# A nanobody against a FlgD Ig-like domain

The target, a FlgD Ig-like domain-containing protein from unclassified Elusimicrobiota: MAALAILCAGTLRAEGNPVQYLPGMAASGGLPREIITDLTNYPNPFDSRKPGMEGQTLISYMLAKDAKVSVEVYGLLGHRVRSWEFTAGANGGRQGSNLITWDGTNDAGRKVSKGGYLAQIVIETPETTVTAVRKIGVIH

The starting nanobody: QVQLVETGGGLVQPGGSLRLSCTASGFTFSFRDMTWYRQAPGKQRELVAVISQDGDIKNYTDSVRGRFTISRDNTKNMVYLQMNSLKPEDTAVYYCNVFENDSWGQGTQVTVSS

The two are predicted to dock like this:
Amino acid sequence: MAALAILCAGTLRAEGNPVQYLPGMAASGGLPREIITDLTNYPNPFDSRKPGMEGQTLISYMLAKDAKVSVEVYGLLGHRVRSWEFTAGANGGRQGSNLITWDGTNDAGRKVSKGGYLAQIVIETPETTVTAVRKIGVIH
Amino acid sequence: QVQLVETGGGLVQPGGSLRLSCTASGFTFSFRDMTWYRQAPGKQRELVAVISQDGDIKNYTDSVRGRFTISRDNTKNMVYLQMNSLKPEDTAVYYCNVFENDSWGQGTQVTVSS
């Protein structure tokens, strides 16, 4: 399960199924427009011991508009193993496709153990915050 | 509806070069990262290269790094794969795509043999 990410105003809880519909988006009077779509990673699972791109996973997602984005990877017990912060308009936080590489290392640069991990993507705009999650497998 | 048309494949000798082209339509090309995959007989399709929407990030599978170059032209909705120093193990059908799309073009056959 994704760690709870409660931010100022409009944040949905990350517990259970990730919900991308926030008050600002839902209040538009029509069908909600997803701020993040096509969240995936490839390869999944990935073998972090392999060289090159095969030893990494490419976390990919689409944003409807520029936004500040935080990407965090958690282990099964909720311990954060890795994080990134991206400014609006640059890769990680730009309208359209965004591509983030994880090589299976923690904040100390050491390879994590095999198992399941949860990537949490937090998207911040001036009016709302959206959280999405993706399960990532590491094999050895 | 996403449509992808790959061209530029052929038969070449080891050490030769080919330039693959992909024409894409049915989506906003300049907003999408583009990919090249290949599939050798009896093997699963594998990611070969990726290029970001504006071309500033490129990545490659280890076996082609230094030999293949991905590029794009957003004014023409095209992505390319320049393949140099080709080896028999590069023999495969090559496909372009975007992430999270299950529709594929017909691909273009690259055969490297003496």

The site spans target strands bearing Thr40, Tyr42, Leu58, Ser60, Met62, Ser97 and Leu99, and loops bearing Asp38, Met53, Asn91 and Arg94 to Gly96. Numbering is sequential along each chain, without an antibody scheme, and every replacement is in the binder. All structures and binding effects here are computed, not measured.

## Glu31, Trp33 and Tyr54

With glutamate in place of Phe31, tryptophan in place of Asp33 and tyrosine in place of Asp54, does binding stay the same? No, it is predicted to fall sharply.

Originally, Phe31 in CDR1 rests on target Gln95 and Gly96, Asp33 hydrogen-bonds through its backbone to target Ser97, and Asp54 in CDR2 forms a salt bridge with target Arg94. Tyrosine cannot supply that charge, but the variant has no reliable pose to show which change matters.

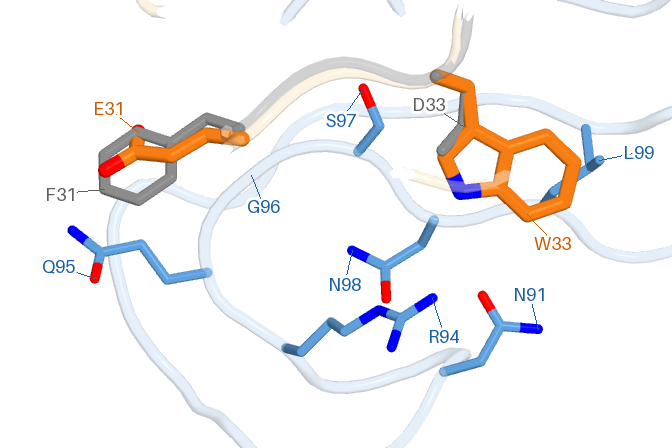
Glu31 and Trp33 overlaid on the earlier pose near target Gly96 and Ser97, with old side chains gray, new ones orange and target residues blue. The close-ups each come from a single predicted structure, whose polar contacts are dashed; a bond that most other predictions lack is treated as absent in the text.

## Trp32 and Gln52

Do tryptophan in place of Arg32 and glutamine in place of Ser52 help or hurt? They hurt badly, by prediction.

Arg32 pairs with target Asp38 and lies against target Met62, while Ser52 only grazes target Arg94. The model cannot place this variant with confidence; losing the salt bridge is a plausible cause.

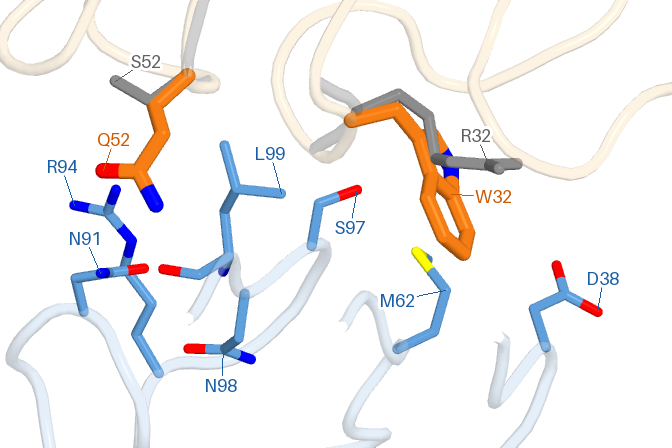
Trp32 and Gln52 overlaid on the earlier pose near target Asp38, Met62 and Arg94.

## Phe33 and Thr57

Is phenylalanine in place of Asp33, with threonine in place of Ile57, an improvement? No, it is a large predicted regression.

A ring may crowd target Ser97, and threonine offers less nonpolar surface to target Asn91, which Ile57 touches. Without a dependable pose, both explanations are tentative.

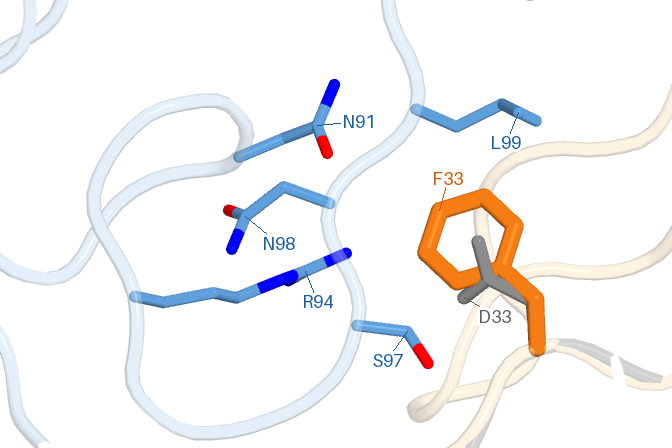
Phe33 overlaid on the earlier pose near target Ser97 and Leu99.

## Leu31

Would leucine in place of Phe31 make the nanobody bind any differently? Yes, more strongly, the model predicts.

Leucine keeps the packing on target Gln95 and Gly96 and the backbone bonding to target Ser97, while binder Arg32 loses its hydrogen bond to that serine. A smaller hydrophobic group may fit more easily, though the contacts do not explain the gain. Leu31 is carried forward.

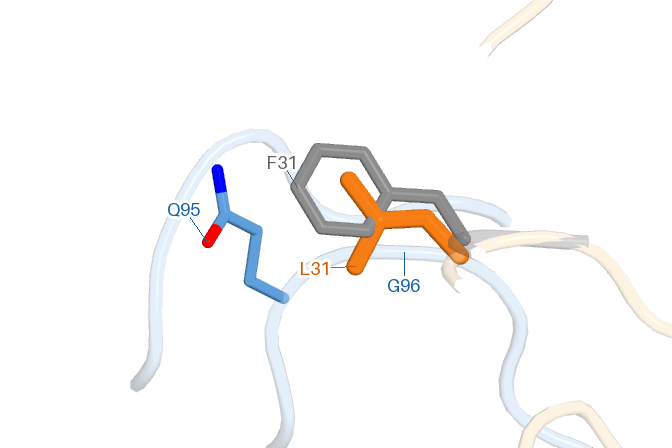
Leu31 beside target Gln95 and Gly96.

## Lys33, Thr58 and Gly100

Do lysine in place of Asp33, threonine in place of Lys58 and glycine in place of Glu100 compromise binding? Yes, predicted binding suffers severely.

Lysine reverses the charge beside target Ser97, and glycine removes the CDR3 side chain lying against target Asp38 and Thr40. Lys58 has no lasting target contact to lose. No clear pose emerges to separate these effects.

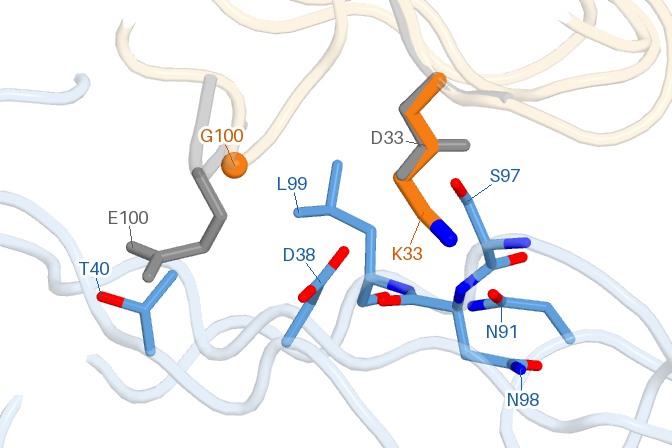
Lys33 and Gly100 overlaid on the earlier pose near target Asp38, Thr40 and Ser97.

## Glu33, Gly52 and Thr58

If glutamate in place of Asp33, glycine in place of Ser52 and threonine in place of Lys58 are the only differences, is binding unchanged? No, it is predicted to increase.

The longer Glu33 hydrogen-bonds to target Ser97 with its side chain instead of its backbone, and reaches target Leu99. Gly52 just brushes that leucine, and Thr58 makes no steady contact. Binder Val50 moves from target Leu99 to Leu58, which binder Phe99 now also touches, while Leu31 loses some bonding to target Ser97. The repacking may help, but the credit is shared, and all three replacements stay.

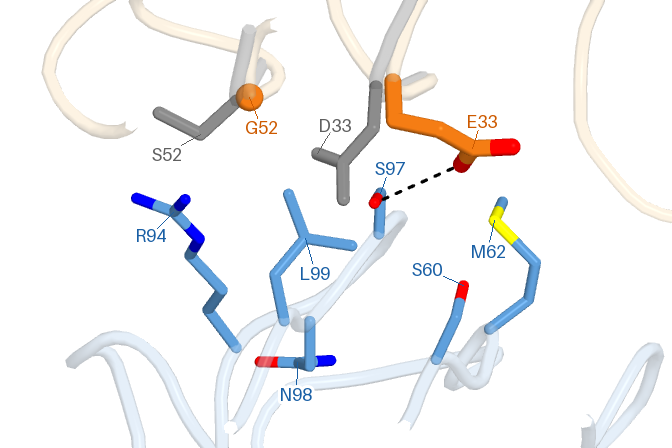
Glu33 and Gly52 near target Arg94, Ser97 and Leu99.

## Pro53 and Met99

Are proline in place of Gln53 and methionine in place of Phe99 helpful or harmful? Very harmful, according to the prediction.

Gln53 lies along target Arg94 and hydrogen-bonds to the backbone of target Gln95 and Ser97, which proline's side chain cannot do. Methionine removes the ring covering target Leu58 and Ser60. Either loss might explain why no convincing pose remains.

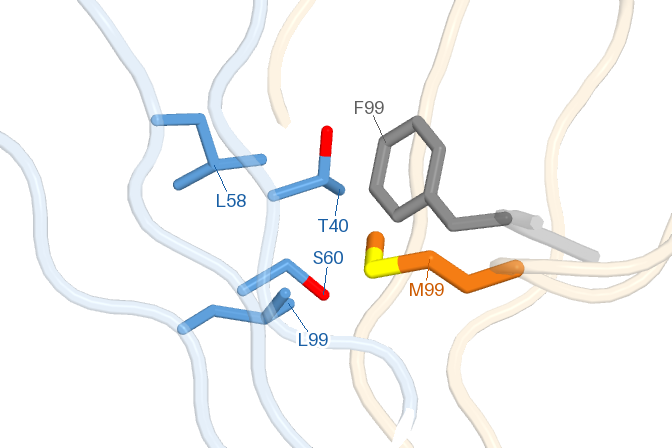
Met99 overlaid on the earlier pose near target Thr40, Leu58 and Ser60.

## Ala31, Tyr57 and Arg100

Do alanine in place of Leu31, tyrosine in place of Ile57 and arginine in place of Glu100 improve matters? No, expected binding is far weaker.

Alanine offers less surface to target Gln95 and Gly96, and tyrosine adds bulk at target Asn91 and Leu99. Arginine might pair with target Asp38, but the pose is too uncertain to tell.

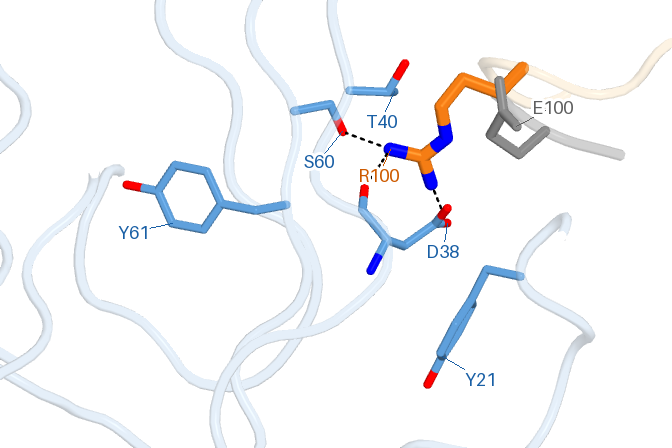
Arg100 near target Asp38 and Thr40.

## Asn31 and Trp50

Would asparagine in place of Leu31 and tryptophan in place of Val50 alter binding? Yes, it is predicted to be much weaker.

Asparagine puts a polar group where leucine meets target Gly96, and tryptophan may overfill valine's space against target Leu58. The new contacts cannot be read with confidence.

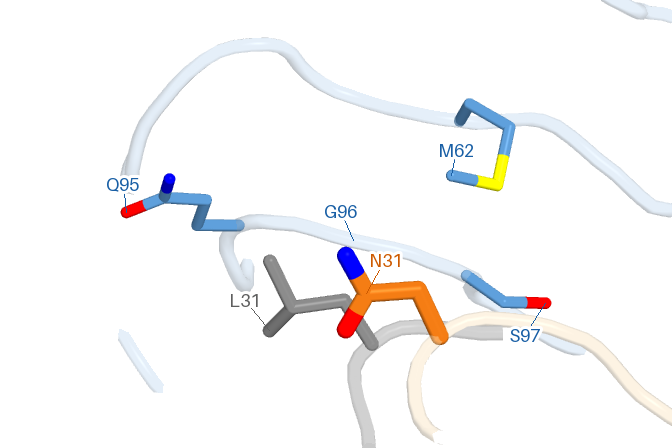
Asn31 near target Gln95, Gly96 and Ser97.

## Phe31, Leu32 and Leu99

Is binding compromised by phenylalanine in place of Leu31, leucine in place of Arg32 and leucine in place of Phe99? Yes, heavily so in the model, which finds no trustworthy pose.

The starting design docks with Phe31, so suspicion falls more on losing the salt bridge to target Asp38 or the ring over target Leu58.

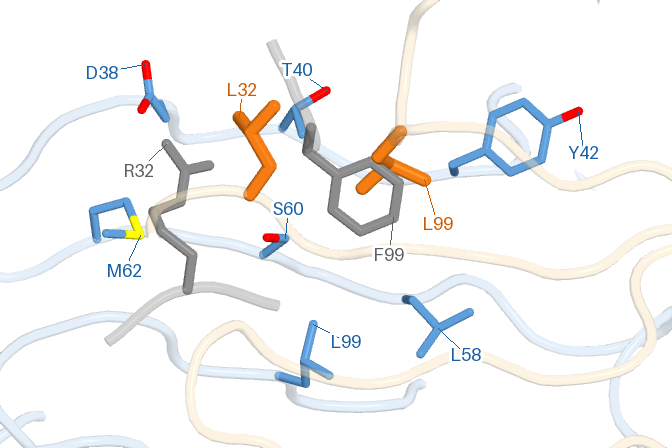
Leu32 and Leu99 near target Asp38, Leu58 and Ser60.

## Glu31, Thr32 and Tyr54

Does binding hold steady with glutamate in place of Leu31, threonine in place of Arg32 and tyrosine in place of Asp54? No, the computed drop is steep.

The partners of target Asp38 and Arg94 lose their charges, and a charge replaces the hydrophobic contact at target Gly96. Any of these could account for the unresolved pose.

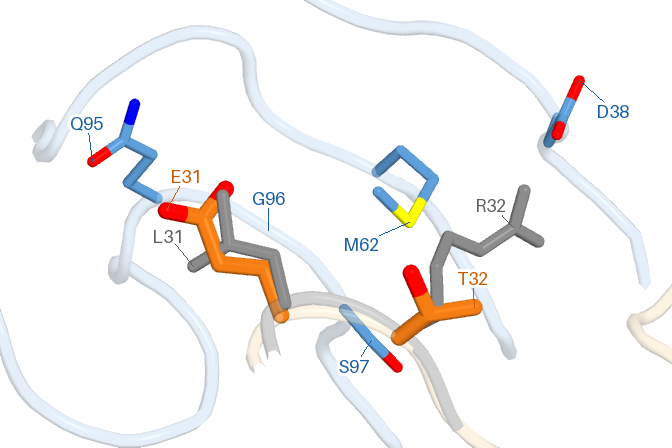
Glu31 and Thr32 overlaid on the earlier pose near target Asp38, Met62 and Gly96.

## Gln33

Does glutamine in place of Glu33 help or hurt? It hurts greatly, the model suggests.

Glutamine still touches target Leu99, but its side chain bonds to target Ser60, leaving its backbone to bond to target Ser97. Binder Leu31 slips off target Gln95, and binder Glu46 approaches the like-charged target Glu54. These shifts hardly explain so large a loss; since the two side chains are similar in size, the missing charge may matter.

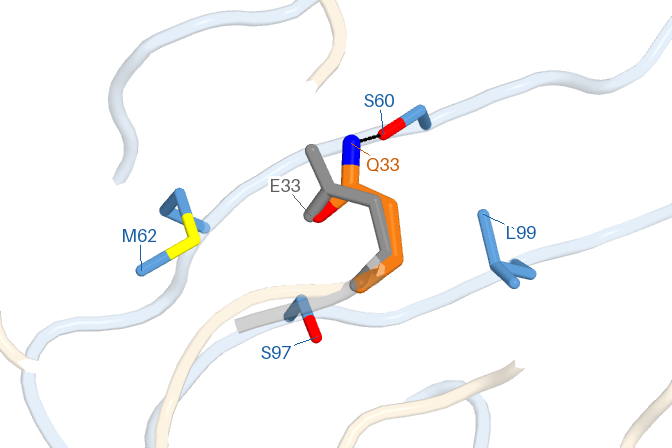
Gln33 near target Ser60, Ser97 and Leu99.

## Phe32 and Asn53

Does phenylalanine in place of Arg32, with asparagine in place of Gln53, make a better binder? No, a much poorer one by prediction, with no settled pose.

Phenylalanine cannot form the salt bridge to target Asp38, and the shorter asparagine may not reach the backbone of target Gln95 and Ser97.

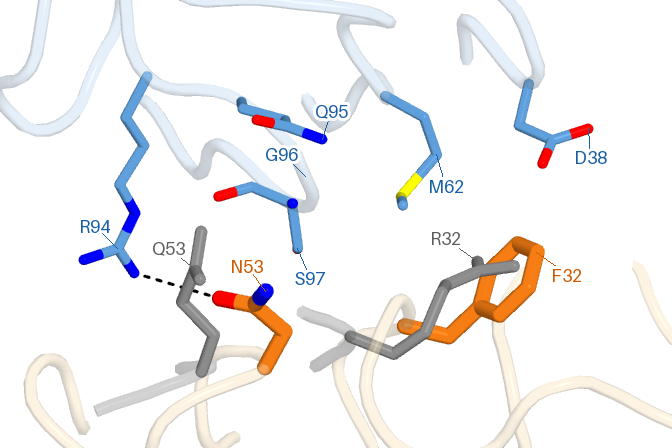
Phe32 and Asn53 near target Asp38, Gln95 and Ser97.

## Ile59 and Thr100

Would isoleucine in place of Asn59 and threonine in place of Glu100 make a difference? Yes, the modelled binding is stronger.

Ile59 keeps asparagine's contact with target Met53 and adds target Leu58, a good hydrophobic match. Thr100 still lies against target Asp38 and Thr40, but hydrogen-bonds to the aspartate instead of the threonine, and may relieve repulsion between two acids. Binder Asp62 also gains contact with target Gly52. The replacements are untested separately, and both join the best design so far.

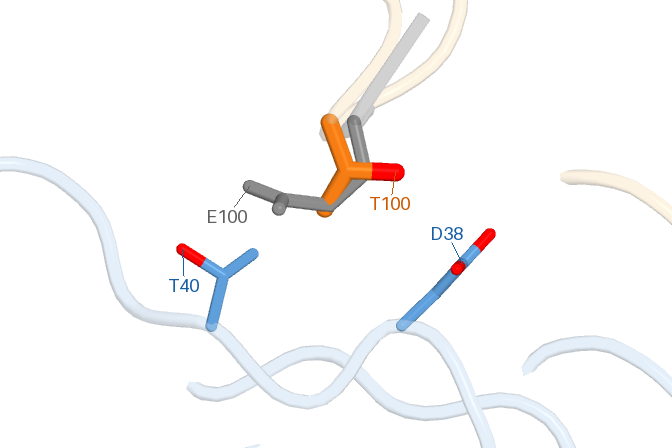
Thr100 beside target Asp38 and Thr40.

## Trp50

Does tryptophan in place of Val50 compromise binding on its own? Yes, the predicted loss is large.

The pose shifts, and both Trp50 and binder Ile59 meet target Leu99 instead of Leu58. Binder Glu33 loses its packing on target Leu99 and its side-chain bond to target Ser97, bonding through its backbone instead. The ring is probably too big for this space.

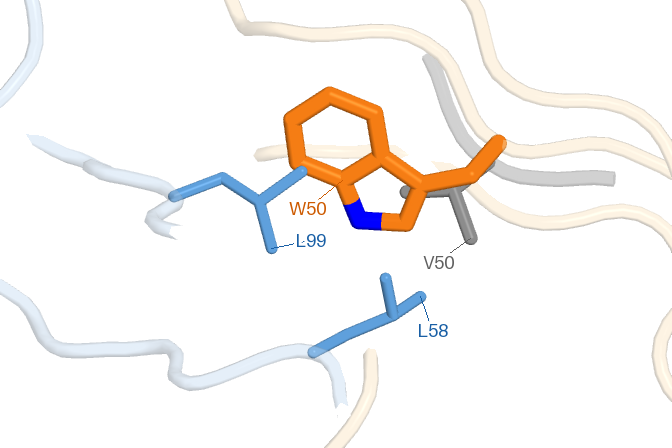
Trp50 near target Leu58 and Leu99.

## Ser33

With serine in place of Glu33 as the only change, does binding remain the same? No, it is predicted to decrease.

Serine still hydrogen-bonds to target Ser97 and touches target Leu99, and even adds a backbone bond to Ser97, so the contacts leave the decline unexplained. Like glutamine, it lacks the negative charge.

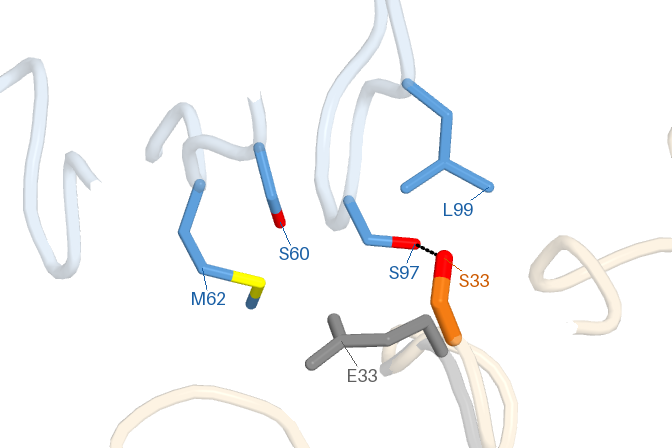
Ser33 near target Ser97 and Leu99.

## What this target wants

The best design overall carries Leu31, Glu33, Gly52, Thr58, Ile59 and Thr100. Its interface is confidently modelled, and it is predicted to bind far better than the start.

Its sequence: QVQLVETGGGLVQPGGSLRLSCTASGFTFSLREMTWYRQAPGKQRELVAVIGQDGDITIYTDSVRGRFTISRDNTKNMVYLQMNSLKPEDTAVYYCNVFTNDSWGQGTQVTVSS

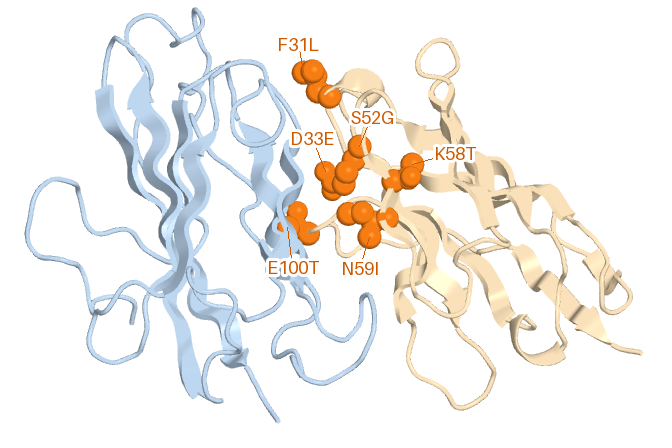
The final complex, with the target pale blue, the binder pale orange and side chains that differ from the start as orange spheres.

The predictions favor a hydrophobic center: binder Val50, Ile59 and Phe99 on target Leu58, with binder Leu47 on target Tyr42. Leucine suits binder position 31, against target Gly96. Around these, they favor glutamate at 33 and glutamine at 53 bonding to target Ser97, and a small polar threonine at 100 beside target Asp38. Opposite charges complete the interface, with binder Arg32 at target Asp38 and binder Asp54 and Asp56 at target Arg94.

Single replacements argue against tryptophan at 50 and glutamine or serine at 33. Removing Arg32, Gln53, Asp54 or Phe99 also fares poorly in the predictions, but always alongside other changes, so the case for keeping each is less direct.